Substitutions in a minibinder against an RNA-binding protein

The target was an RNA-binding protein from Hyphomicrobiales.

Target sequence: MARQRERTDPPEPASPARQRIDLFIWHARFLRSRSAAADLVRKGHVRVNALRVTQPGHSLKTGDVLTLALPGRTWIVRVEAFSERRGPAEAGLALYTRLDAAMDATSA

Starting binder sequence: SREISRLIRELLKILPRIDDIEYKEKLSEEDFKELLKLREEFLEKMGKLKEKVRREGINDKDIQIVISNINGFFFSDFESIMERARQ

Every structure and outcome here reflects a computed prediction of the interface, and none was measured in a lab.

1. The first step made D77L in the starting design, the initial parent. Binder D77, in helix 3, formed salt bridges with target R47 and R52. The variant was expected to fall far short of the parent in binding. It could not be placed reliably on the target, probably because leucine offered no negative charge to the two arginines.

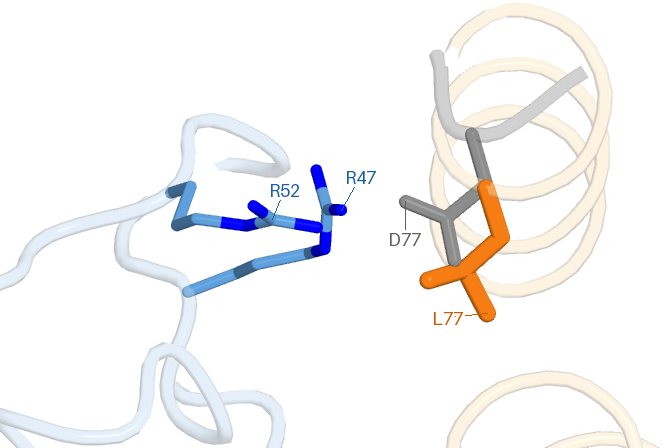
D77L beside target R47 and R52, with the old side chain in gray, the new one in orange and target residues in blue. Only one of the repeated predictions is pictured each time, with dashes for its possible hydrogen bonds; the text follows the consensus of the predictions, so the two can differ.

2. Y23D+F73I changed binder Y23 in helix 1, which lay against target K43, and F73 in helix 3, which rested on target R47 and T67. The prediction put this binder about on par with the parent, which was kept. I73 reached the same two residues, while D23 found no lasting partner. Hydrogen bonds from binder D19 to target H45 and binder N69 to the target A50 backbone disappeared. The substitutions may have been neutral or may have offset each other.

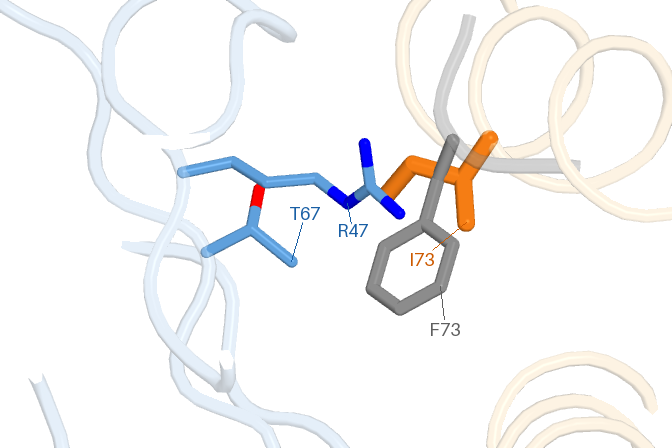
F73I with target R47 and T67.

3. S1Y+D62Q altered the binder's first residue, which grazed target M103, and D62 in helix 3, which paired with target R78 and touched L99. Predicted binding dropped. No dependable bound arrangement emerged. Neutralizing the partner of R78 was a plausible cause, though the tyrosine's effect could not be separated out.

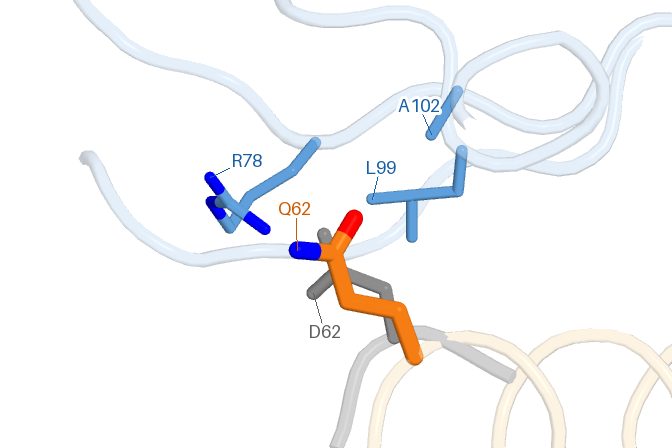
D62Q with target R78, L99 and A102.

4. N69G replaced a helix 3 asparagine that sat against target A50 and hydrogen-bonded to its backbone. The variant was expected to bind far less well than the parent, and its position on the target was uncertain. Glycine has no side chain to make that bond and tends to destabilize helices, so either effect could have contributed.

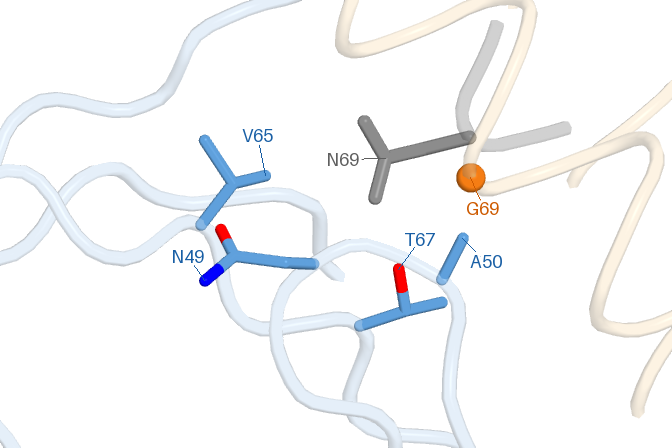
N69G with target N49, A50, V65 and T67.

5. P16N+Y23M changed two helix 1 residues: P16, which only brushed target T74, and Y23, which leaned on target K43. This binder was predicted to be tighter and became the parent. N16 hydrogen-bonded to target T74 and the backbones of L70 and R73, and nestled against G72 and R73. M23 touched target K43 and H45. Binder D19 gained contact with target A69 but lost its salt bridge to R52, and binder L12 lost a backbone hydrogen bond to target T74. An amide suited to the target's exposed backbone may have helped, as may removing a helical proline, but neither substitution could be credited alone.

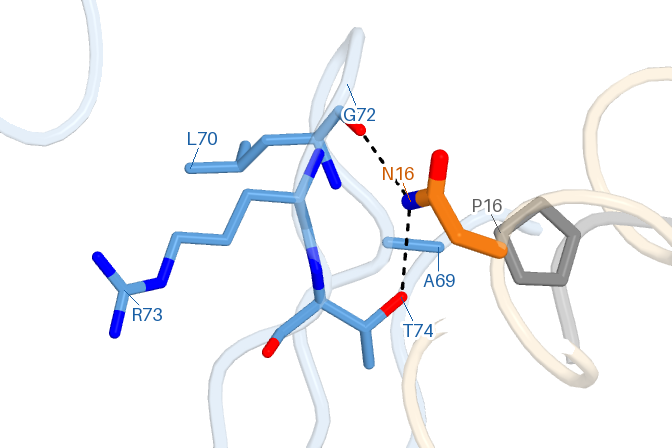
P16N with target A69, L70, G72, R73 and T74.

6. S1N changed the binder's N-terminal serine, which had no consistent target contact in the new parent. Modelled binding stayed about level, and the serine was kept. N1 merely skimmed target M103 and T106, apparently too lightly to matter.

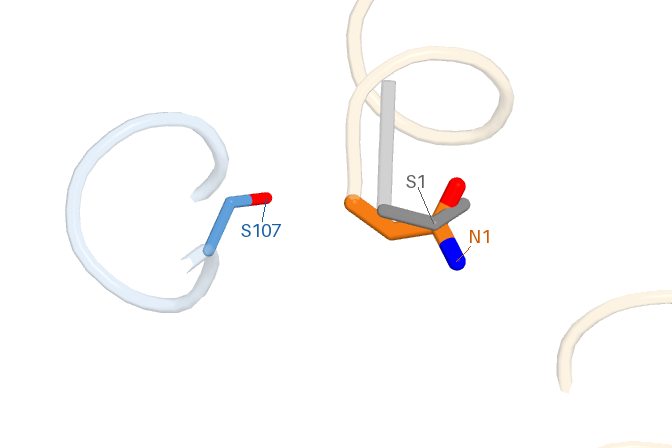
S1N with target S107.

7. D77L was made again, now alongside N16 and M23, where binder D77 still bridged target R47 and R52. The variant was expected to fall short of the parent. L77 hardly reached either arginine, and binder N16 lost its hydrogen bonds to the target backbone, although binder S1 and I4 picked up target M103. A loss in two backgrounds suggested that the arginine pair needed an acidic partner here.

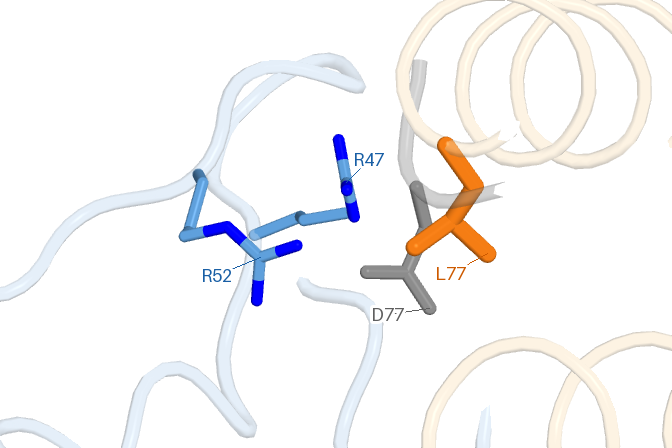
D77L with target R47 and R52.

8. D19L replaced a helix 1 aspartate that hydrogen-bonded to target H45 and lay against H45 and A69. The binder was predicted to be far looser than the parent. L19 kept both packing contacts but could not make the hydrogen bond. Filling the space was seemingly not enough in this polar, positively charged neighborhood.

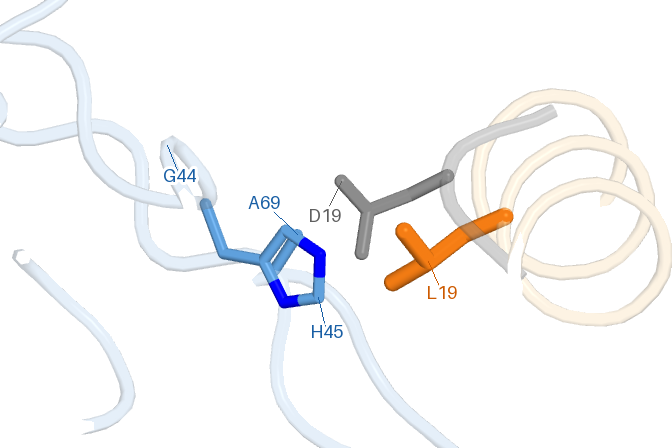
D19L with target G44, H45 and A69.

9. F73I was made alone, replacing the helix 3 ring that covered target R47, T67 and A69. Predicted binding rose sharply, and this variant became the parent. I73 fitted against target R47, A50 and T67. Binder S1 and I4 gained contacts with target M103, and binder I8 shifted from M103 to D100, while binder I70 and S76 let go of target I76 and R47, respectively. The smaller, branched side chain may have let both helices settle better. In step 2, Y23D or the different background had perhaps masked this benefit.

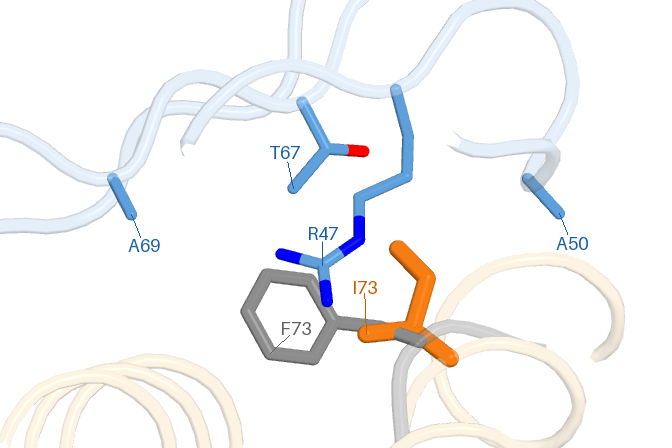
F73I with target R47, A50, T67 and A69.

10. S1D+D19E changed binder S1, whose backbone bonded to that of target M103, and binder D19, which now hydrogen-bonded to target H45, paired with R47 and touched A69. The variant was expected to trail the parent by a wide margin. D1 kept the backbone bond, and E19 kept both polar partners but left A69. Among other shifts, binder R9 lost its hold on target D100. Glutamate's extra length or the new terminal charge could have been responsible, but the largely preserved contacts did not explain so large a loss.

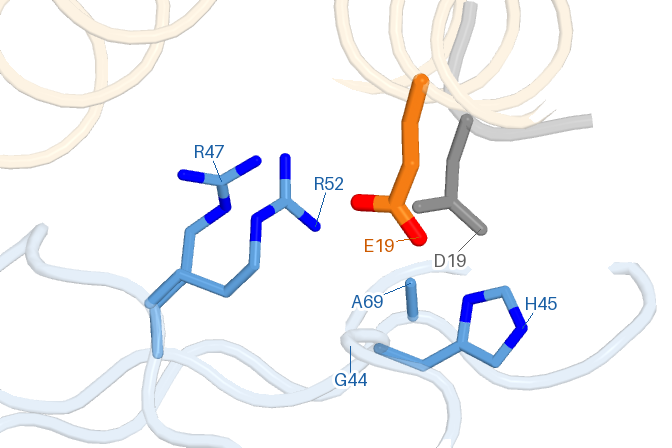
D19E with target G44, H45, R47, R52 and A69.

11. R2E+V66L altered R2 in helix 1, in glancing contact with target M103 and D104, and V66 in helix 3, which rested on target L99. The prediction was for a looser binder than the parent. E2 held no stable contact, while L66 reached target I76, L99 and D100, and binder I8 and R9 lost contacts with D100. The larger leucine may have crowded helix 1, or the glutamate may have been repelled by target D104.

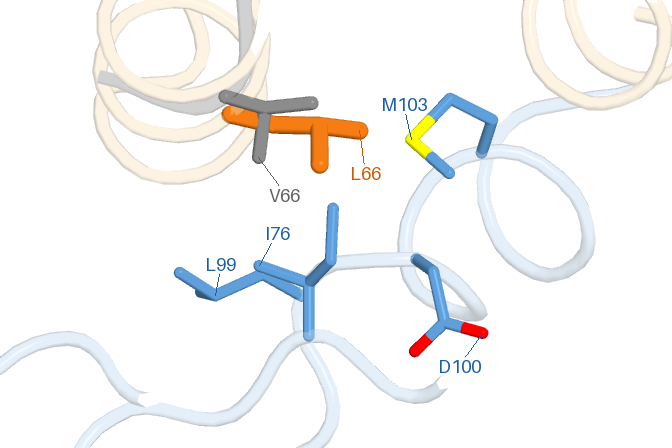
V66L with target I76, L99, D100 and M103.

12. R9Q+N16V changed two helix 1 residues. R9 formed a salt bridge with target D104, lay against D100 and bonded to its backbone, despite the like charge of target R98 nearby. N16 hydrogen-bonded to target L70, R73 and T74. Computed binding dropped steeply relative to the parent. Q9 made just a hydrogen bond to D100, V16 scarcely met T74, and binder D19 lost target H45 and A69. Weakening two polar anchors together was the likely cause.

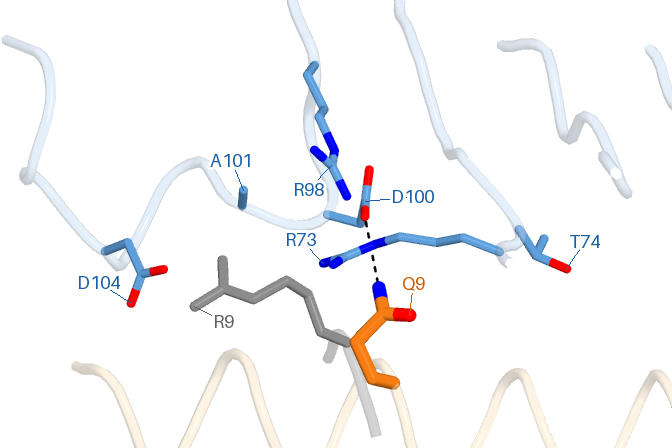
R9Q with target residues including R98, D100 and D104.

13. S5A removed a helix 1 hydroxyl. The serine hydrogen-bonded to the target D104 side chain and the backbones of D100, M103 and D104. The variant was expected to bind less well than the parent. A5 simply rested on D104, and binder R9 lost its contacts with target D100. This target loop seemed to need a hydrogen-bonding partner, which a methyl group could not provide.

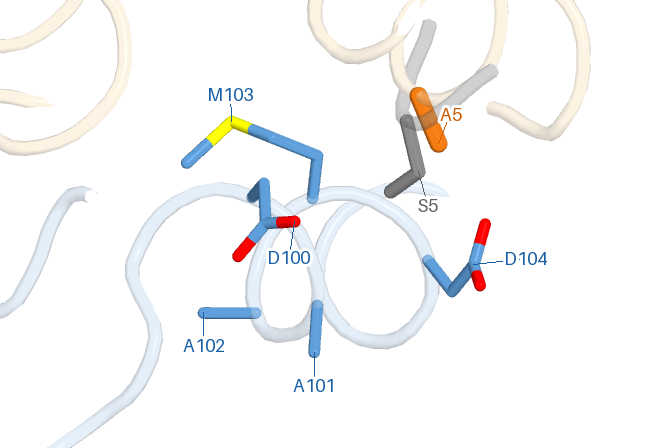
S5A with target D100, A101, A102, M103 and D104.

14. R9M+I73A replaced the binder arginine that held target D100 and D104 and the isoleucine seated on target R47, A50 and T67. This binder was modelled as looser than the parent. M9 only grazed target R73, A73 retained just R47, and binder N69 stopped packing against A50. Lost charge pairing and reduced nonpolar contact were both plausible causes, in unknown proportions.

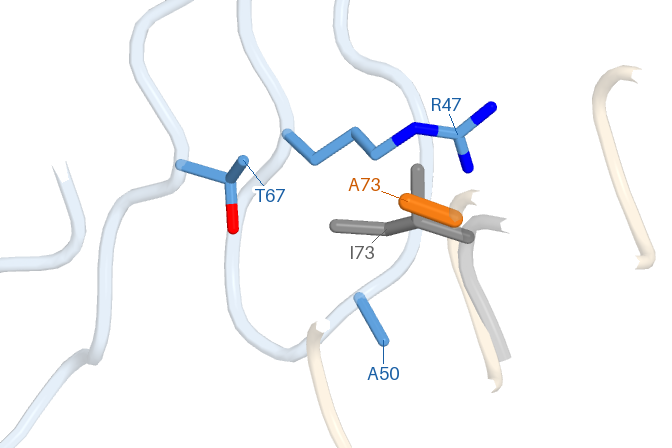
I73A with target R47, A50 and T67.

15. R9H changed only the helix 1 arginine that engaged target D100 and D104. Predicted binding fell far below the parent's. H9 made no persistent contact, and binder S1 lost its backbone bond to target M103. Histidine, shorter and mostly neutral, probably could not replace arginine's reach or charge. The contacts did not explain why this cost more than R9M+I73A.

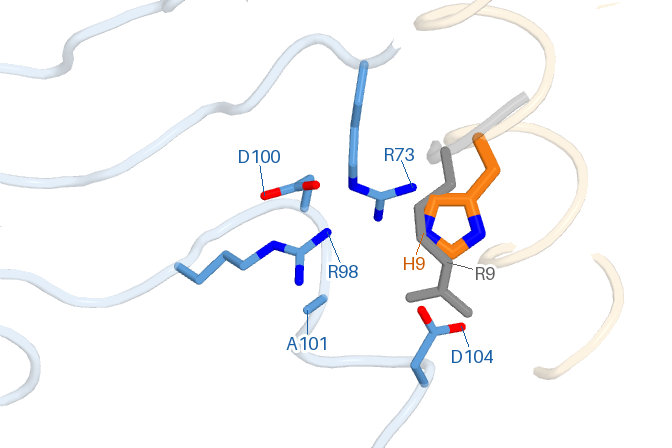
R9H with target R73, R98, D100, A101 and D104.

16. I8M+L12F altered neighboring turns of helix 1, where I8 touched target D100 and L12 lay against target T74, I76 and D100. The variant was expected to fall far short of the parent. M8 moved to target M103, and F12 kept T74 and I76, so neither touched D100. Binder S1 and R9 also lost hydrogen bonds to the target backbone. The bulkier ring may have displaced this target loop, although methionine could have contributed.

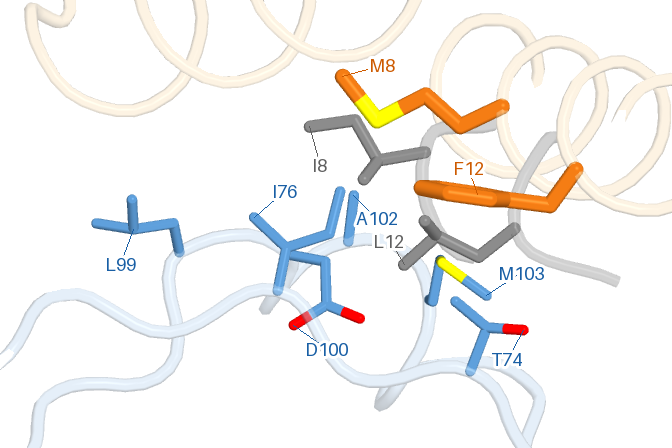
I8M+L12F with target residues including T74, I76, D100 and M103.

17. N16V alone replaced the helix 1 amide that bonded to target T74 and the backbones of L70 and R73. The binder was predicted to be looser than the parent. V16 made only faint contact with T74, and binder I8 and R9 lost contacts with target D100. This supported a role for asparagine's hydrogen bonds, which neither valine nor the original proline could supply. The milder loss than in step 12 suggested that R9Q had carried its own cost.

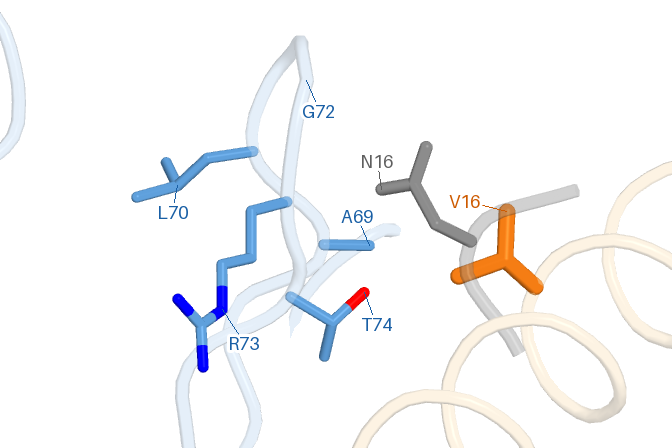
N16V with target A69, L70, G72, R73 and T74.

The best design was the parent established in step 9, carrying P16N+Y23M+F73I. It was predicted to bind far better than the starting design, with a confidently modelled interface.

Final binder sequence: SREISRLIRELLKILNRIDDIEMKEKLSEEDFKELLKLREEFLEKMGKLKEKVRREGINDKDIQIVISNINGIFFSDFESIMERARQ

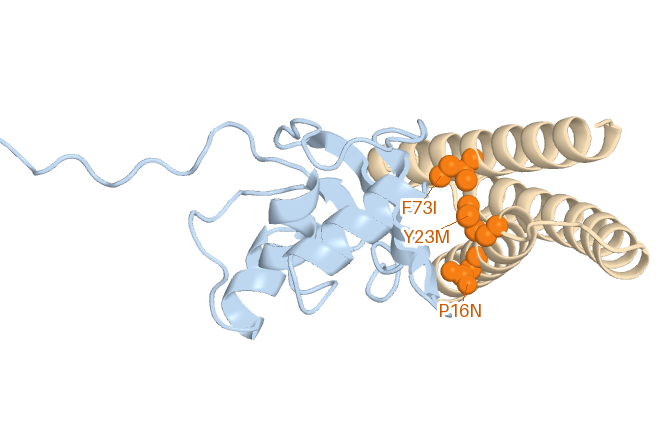
The whole final complex, with the target in pale blue, the binder in pale orange and the side chains changed by P16N+Y23M+F73I as orange spheres.

The predictions favored a binder that met this target with well-placed polar groups on helices 1 and 3. On helix 1, that meant serine at 5 and arginine at 9 for the target's D100 to D104 loop, asparagine at 16 for the backbone around target L70 and R73, and aspartate at 19 for target H45 and R47. On helix 3, it meant asparagine at 69 for target A50 and aspartate at 77 for target R47 and R52. Aspartate at 62, facing target R78, probably belonged with these, though it was changed only in a pair.

Between those anchors, the predictions favored moderately sized nonpolar side chains, most clearly isoleucine over phenylalanine at binder position 73. Support for binder I8, L12, M23 and V66 came only from paired substitutions, and position 1 tolerated asparagine. The changes to avoid, by these predictions, were trading polar anchors for nonpolar residues or glycine, giving up the arginine at 9 and, less certainly, enlarging the side chains at 12, 19 or 66.